Biochemist: A phenylalanine sits just after the first methionine of our target, a ribosomal protein N-acetyltransferase from Lactobacillaceae. How does this 87-residue minibinder meet it?

Target: MFVLSSFQIGQQMIKLVFPEEKQAEELFEIIETDRKALSEWMPWTKNVKSKKDEIEFINYAREKNAKYQLLELAIIAGNQPIGMIDLHSIDRDDRRAEVGYWMFSKYQGKGIMTESLKRLLSIAFDELDLNKIIVMADSKNEKSRAIPQRLGFRQEGTLKEEIFMNKQFRDLDVFAITTSEYKIKNS

Starting binder: MPTEEEKERGRRERHERFIRLAARIERMIATGEGTREDFLAVYLEALELLADYHRGGEDPSADLKKLEELGRLFLDAAAEVLAARDR

Predicted structure:
Amino acid sequence: MFVLSSFQIGQQMIKLVFPEEKQAEELFEIIETDRKALSEWMPWTKNVKSKKDEIEFINYAREKNAKYQLLELAIIAGNQPIGMIDLHSIDRDDRRAEVGYWMFSKYQGKGIMTESLKRLLSIAFDELDLNKIIVMADSKNEKSRAIPQRLGFRQEGTLKEEIFMNKQFRDLDVFAITTSEYKIKNS
Amino acid sequence: MPTEEEKERGRRERHERFIRLAARIERMIATGEGTREDFLAVYLEALELLADYHRGGEDPSADLKKLEELGRLFLDAAAEVLAARDR
Repeated sequence: MFVLSSFQIGQQMIKLVFPEEKQAEELFEIIETDRKALSEWMPWTKNVKSKKDEIEFINYAREKNAKYQLLELAIIAGNQPIGMIDLHSIDRDDRRAEVGYWMFSKYQGKGIMTESLKRLLSIAFDELDLNKIIVMADSKNEKSRAIPQRLGFRQEGTLKEEIFMNKQFRDLDVFAITTSEYKIKNS
Repeated sequence: MPTEEEKERGRRERHERFIRLAARIERMIATGEGTREDFLAVYLEALELLADYHRGGEDPSADLKKLEELGRLFLDAAAEVLAARDR
């Protein structure tokens, strides 16, 4: 595995790794196991119906990572993939990007995603010289919203009826943090 | 505002850094040599260099295009080499 960052949560070693095709099967099995929970919040779940779909996504992510157009990482607990985190919509002119993430519900509530986001912020601000990082989350998704809040993101607004999902229009809360705010929080 | 002389020095320094990085990447791909830390350092340097090109205000597309071409080969080589060591 090509490890970008690693950290301990309790006795569990967590690794953020560049994804490989061999991980796609386990990631798909997690998506199938968690489909009801994931599909409540994640519109992309309807597009991942088979192992082949996940393989195609992993290969897409590998190509985009290689071109520095995306930073898509698998989250590994021990030797098991448990979710993903990414830096996407990277705008080098405005020095801004967005973060997306998902995690197997079984591993949620342990601080893993909060620390993963913290590590990704360090790369975004220190290596990519970005100025602003954005997390968008469904207004009712308290677990997802809590992650940026713990790291000091401000809620800048709510995009009313931004996405159509599960036969409903859904609101997205917009959380953001700037380089100066990040440096104050981490000094 | 930077003078034309300062802009030219910045472009030369970024290009010289690009040449060294590209040569290091090509050598690592060809030999499979380097620690896990070496592979990570090279990837992070490529990210930092990309950011530095952007701060310079000009798009040196030849250098960036070459970095992108090497990036896929590098990530594949890193995965293969490090997987062999994990066995």

Structural biologist: Binder helices 2 and 3 both lie against that residue, target F2, and extend across a hydrophobic patch to a charged edge. Nothing here has been assayed: the structures and all effects on binding are model predictions.

Biochemist: Each variant is compared with the parent sequence, meaning the best design so far. What does Y43E/D76Y do?

Structural biologist: It is predicted to bind far more weakly, with no reliable placement on the target. Binder Y43 normally rests against target F18, Y68 and L71, while binder D76 forms a salt bridge with target R62. Putting a carboxylate among hydrophobic groups and removing an ion pair could both be costly.

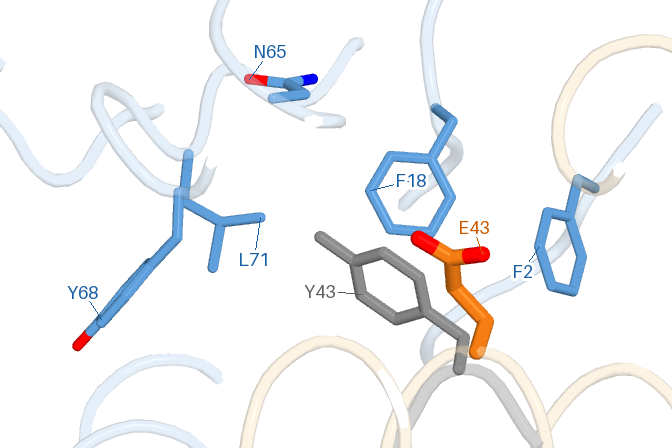
Y43E beside target F2, F18, N65, Y68 and L71, with the old side chain gray, the new one orange and the target's residues blue. In every panel, a dashed line is a polar contact in that particular model; a bond that most other predictions lack is treated as absent in the text.

Biochemist: And R36K/L67A?

Structural biologist: Predicted affinity is lower, and the pose is uncertain. In the parent sequence, R36 hydrogen-bonds to the backbone of target M1, and binder L67 just grazes target Y68. Either mutation could be responsible.

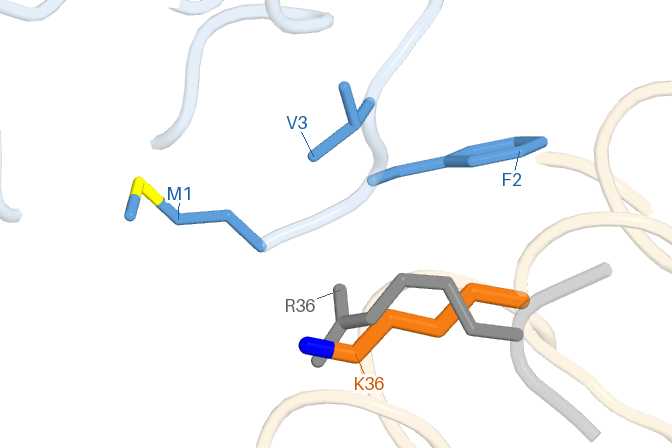
R36K near target M1, F2 and V3.

Biochemist: What about L40M?

Structural biologist: Predicted affinity is about unchanged. Leucine touches target F2 and L4, whereas methionine keeps only L4, and binder L50 loses target R92. Another flexible hydrophobic residue seems tolerable, but leucine stays.

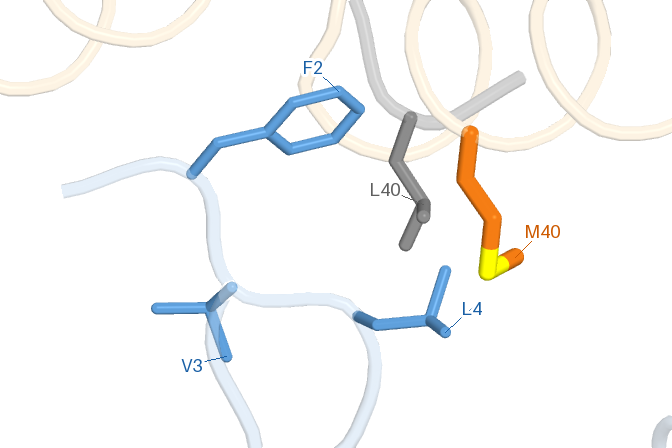
L40M with target F2, V3 and L4.

Biochemist: How does F39Q/E48M fare?

Structural biologist: It is expected to hurt, and no dependable complex emerges. Methionine removes a negative charge near target E127, which might be welcome, but glutamine removes the binder ring lying against target F2. I suspect the lost ring, though the two effects aren't separated.

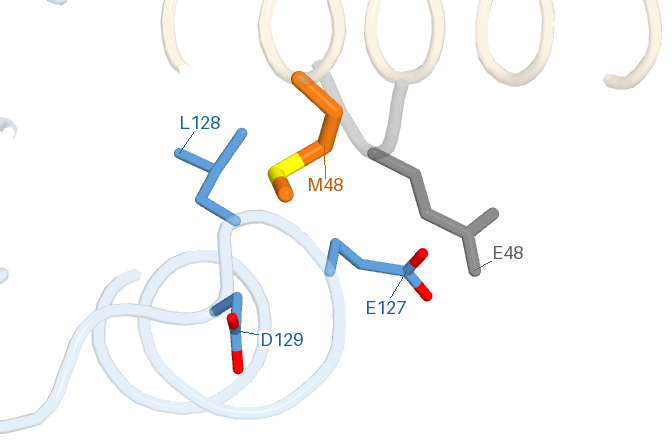
E48M beside target E127, L128 and D129.

Biochemist: What happens with Y43R alone?

Structural biologist: It is predicted to weaken binding greatly, leaving no trustworthy pose. Tyrosine's ring suits target F18, Y68 and L71. Variants with either charge here fare badly, which suggests that this patch needs an uncharged, probably aromatic partner.

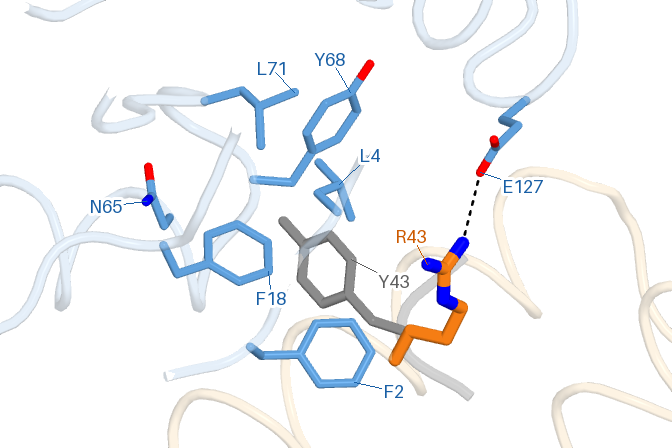
Y43R among target F2, L4, F18, N65, Y68, L71 and E127.

Biochemist: And F39H/D86A?

Structural biologist: Predicted affinity is far lower, and the new contacts can't be trusted. Histidine offers target F2 a smaller, more polar ring, and alanine cannot make binder D86's hydrogen bond to the target M1 backbone. Both losses may count.

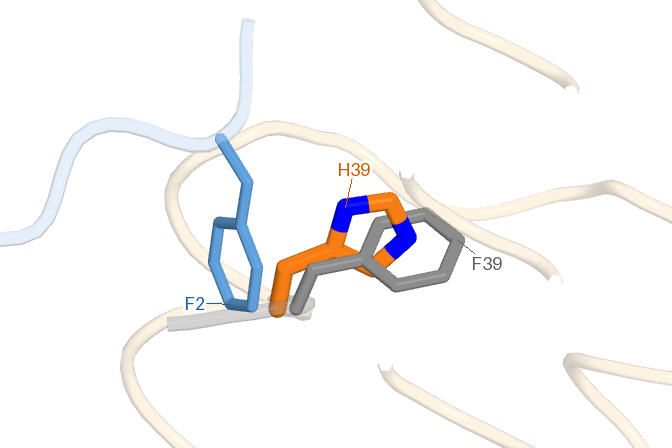
F39H beside target F2, with the variant laid onto the earlier design's pose.

Biochemist: What does F39W do?

Structural biologist: This variant is predicted to bind far more tightly and becomes the parent sequence. Tryptophan meets target F2 just as phenylalanine does, but its broader ring probably covers it better. Farther along helix 2, L50 trades target R92 for K67, A51 gains target Y68 and R92, and Y43 and A46 lose Y68.

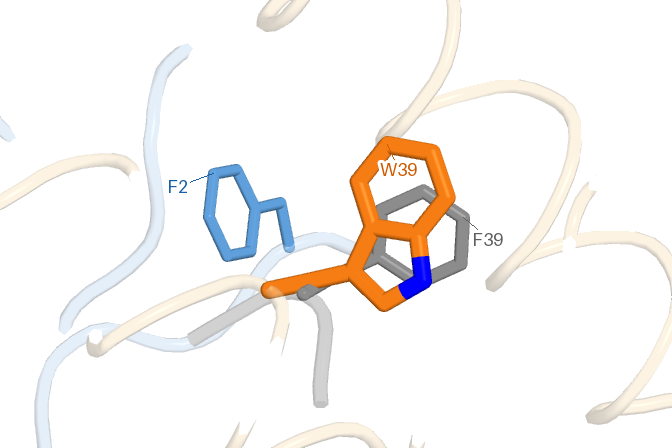
F39W against target F2.

Biochemist: With W39 in place, what about R36Q/L47F/L82F?

Structural biologist: That is expected to help, and all three mutations carry forward. Binder R36 only brushes target M1 by now, whereas Q36 hydrogen-bonds to the M1 and V3 backbones and lies against F2 and V3. Binder F47 adds target I90 to leucine's Y68 and L128, and binder F82 reaches target M1 as well as F2. Binder Y43 also regains target Y68. The larger rings plausibly fill spare room, but no single mutation can take the credit.

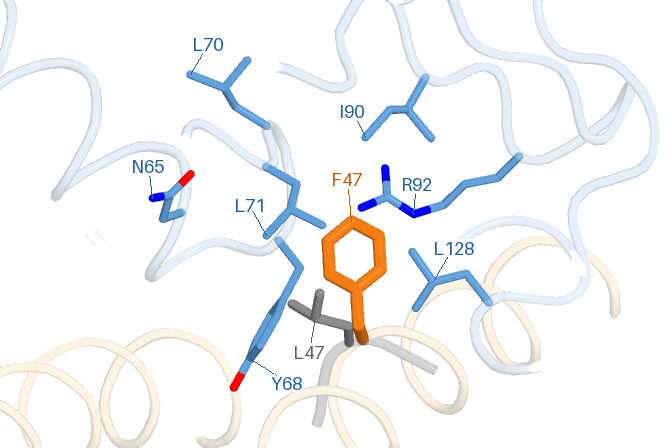
L47F among target N65, Y68, L70, L71, I90, R92 and L128.

Biochemist: What if we make Q36D?

Structural biologist: Predicted binding stays about level, so Q36 remains. The shorter aspartate makes no lasting target contact, and binder H54 loses its hydrogen bond to target D93. Glutamine's bonds to the target backbone apparently contribute little, perhaps because water can replace them.

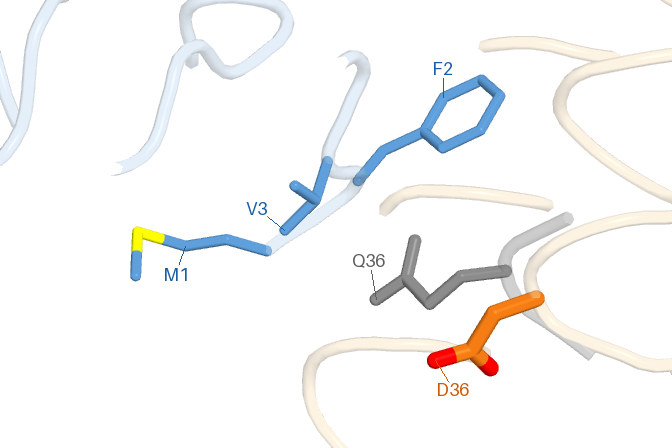
Q36D near target M1, F2 and V3.

Biochemist: And Q36E/A78V/F82H?

Structural biologist: It is expected to hurt a great deal. Binder E36 hardly reaches the target's N terminus, although Q36D suggests that matters little. Binder V78 still touches target F2, and H82 keeps M1 and F2 while adding a hydrogen bond to the M1 backbone. However, binder L40 and L75 lose target F18, and A79 loses target E20. Extra bulk at 78 or polarity at 82 may unsettle the packing.

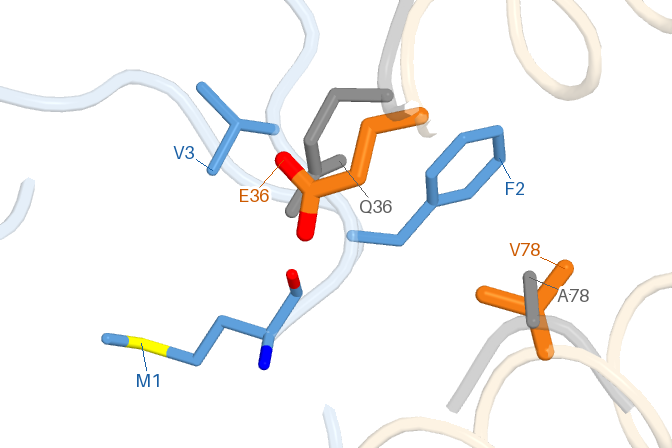
Q36E and A78V with target M1, F2 and V3.

Biochemist: How about R72K?

Structural biologist: No real change in affinity is predicted, and R72 stays. Arginine forms a salt bridge with target E63 and rests on target A66, while lysine merely skims A66. That bridge looks dispensable.

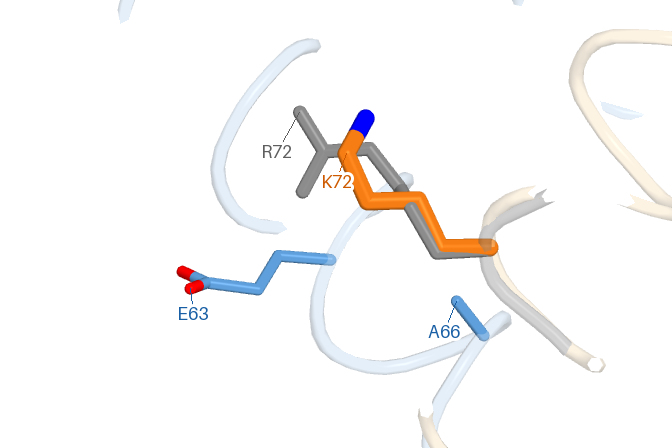
R72K beside target E63 and A66.

Biochemist: What comes of R55Q/E68D/F82V?

Structural biologist: The variant is predicted to bind much more weakly. Binder Q55 gives up arginine's salt bridge with target D129, instead touching D93 and hydrogen-bonding to the R92 backbone. Binder D68 keeps the contact with target K67, but V82 loses target F2 and holds only M1. Binder L50 and H54 also come away from target R92. The missing bridge and ring are both plausible causes.

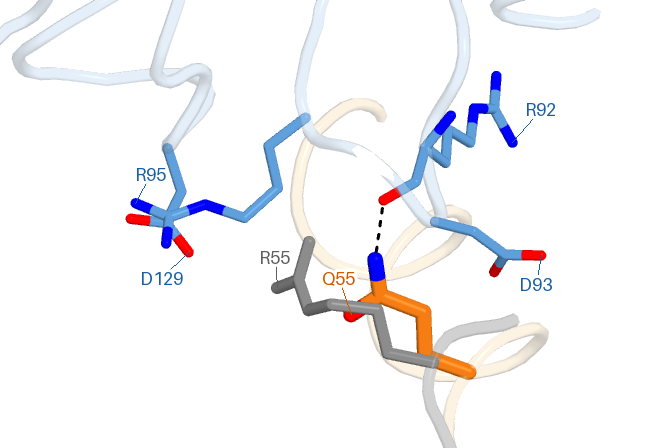
R55Q with target R92, D93, R95 and D129.

Biochemist: And E48R/K66R?

Structural biologist: The pair is predicted to strengthen binding, and both join the parent sequence. Binder E48 sits near the like charge of target D129, whereas R48 lies along target E127, forming a salt bridge and a hydrogen bond to its backbone. Binder position 66 has no persistent target contact with either residue. Matching the acidic edge is the likelier explanation, though E48R isn't seen alone.

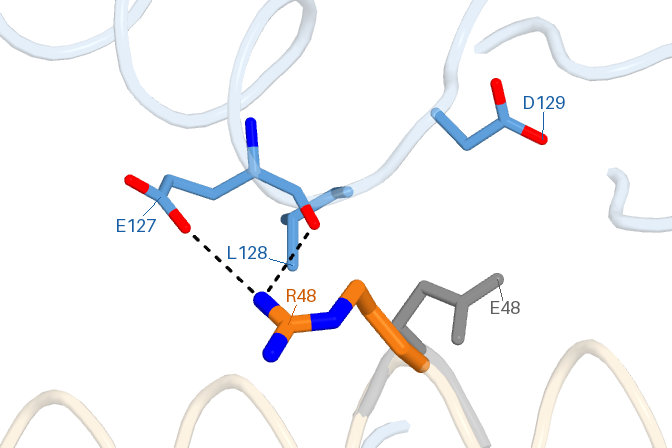
E48R beside target E127, L128 and D129.

Biochemist: What does Q36E/L50F/D76E do?

Structural biologist: Predicted affinity is much the same, so none is kept. Binder E36 retains glutamine's contacts with target F2 and V3 but loses the M1 hydrogen bond. Binder F50 meets target Y68 and R92 as leucine does, and E76 reduces the salt bridge with target R62 to a glancing contact. Binder L67 gains contact with target Y68. Gains and losses may cancel, or each may be minor.

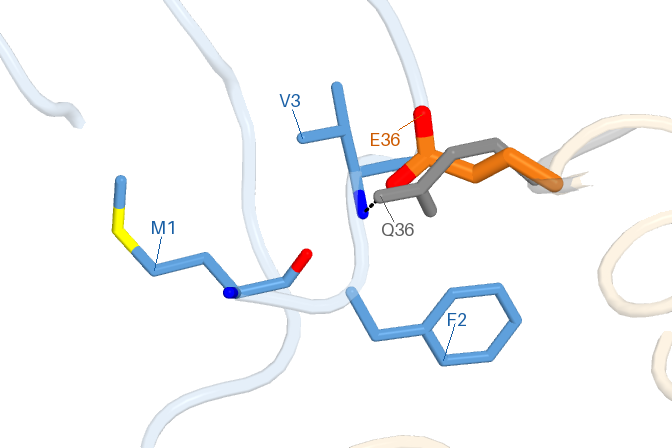
Q36E near target M1, F2 and V3.

Biochemist: How does L44V/A51P/R55K compare?

Structural biologist: It is predicted to weaken binding. Binder V44 keeps target E127 but exchanges I123 for L128. Binder P51 scarcely reaches target R92, and K55 loses the salt bridge with target D129. Binder R48 also loses its hold on target E127. Proline lacks the amide hydrogen a helix relies on, so it may distort helix 2, though the other mutations could contribute.

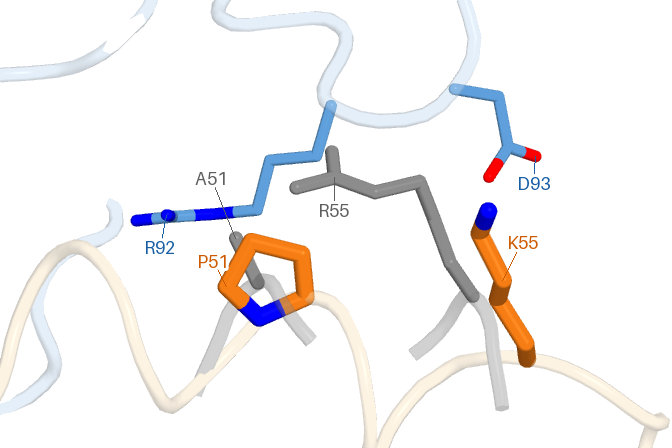
R55K and A51P near target R92 and D93, with the old binder laid onto the new pose.

Biochemist: Which design comes out best overall?

Structural biologist: The one carrying R36Q/F39W/L47F/E48R/K66R/L82F. It is predicted to bind far more tightly than the start, with a confidently modelled interface.

Its sequence: MPTEEEKERGRRERHERFIRLAARIERMIATGEGTQEDWLAVYLEAFRLLADYHRGGEDPSADLKRLEELGRLFLDAAAEVFAARDR

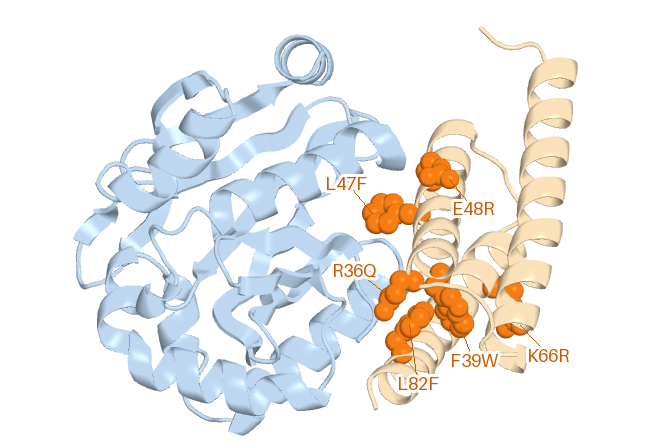
The whole final complex, with the target pale blue, the binder pale orange and side chains that differ from the start as orange spheres.

Biochemist: So what does this target want from a binder?

Structural biologist: The predictions favor broad hydrophobic cover for target F2. Tryptophan at binder position 39 has the clearest support, with L40, L75, A78 and F82 completing the enclosure. They also favor binder Y43 against target F18, Y68 and L71. On evidence from combined mutations, they prefer binder F47 reaching target I90 and L128, and arginines at 48 and 55 facing target E127 and D129.

Binder positions 36 and 72 appear forgiving. The predictions argue against a charge at 43 and, less cleanly, against small or polar replacements at 39 and 82, added bulk at 78, and proline within helix 2.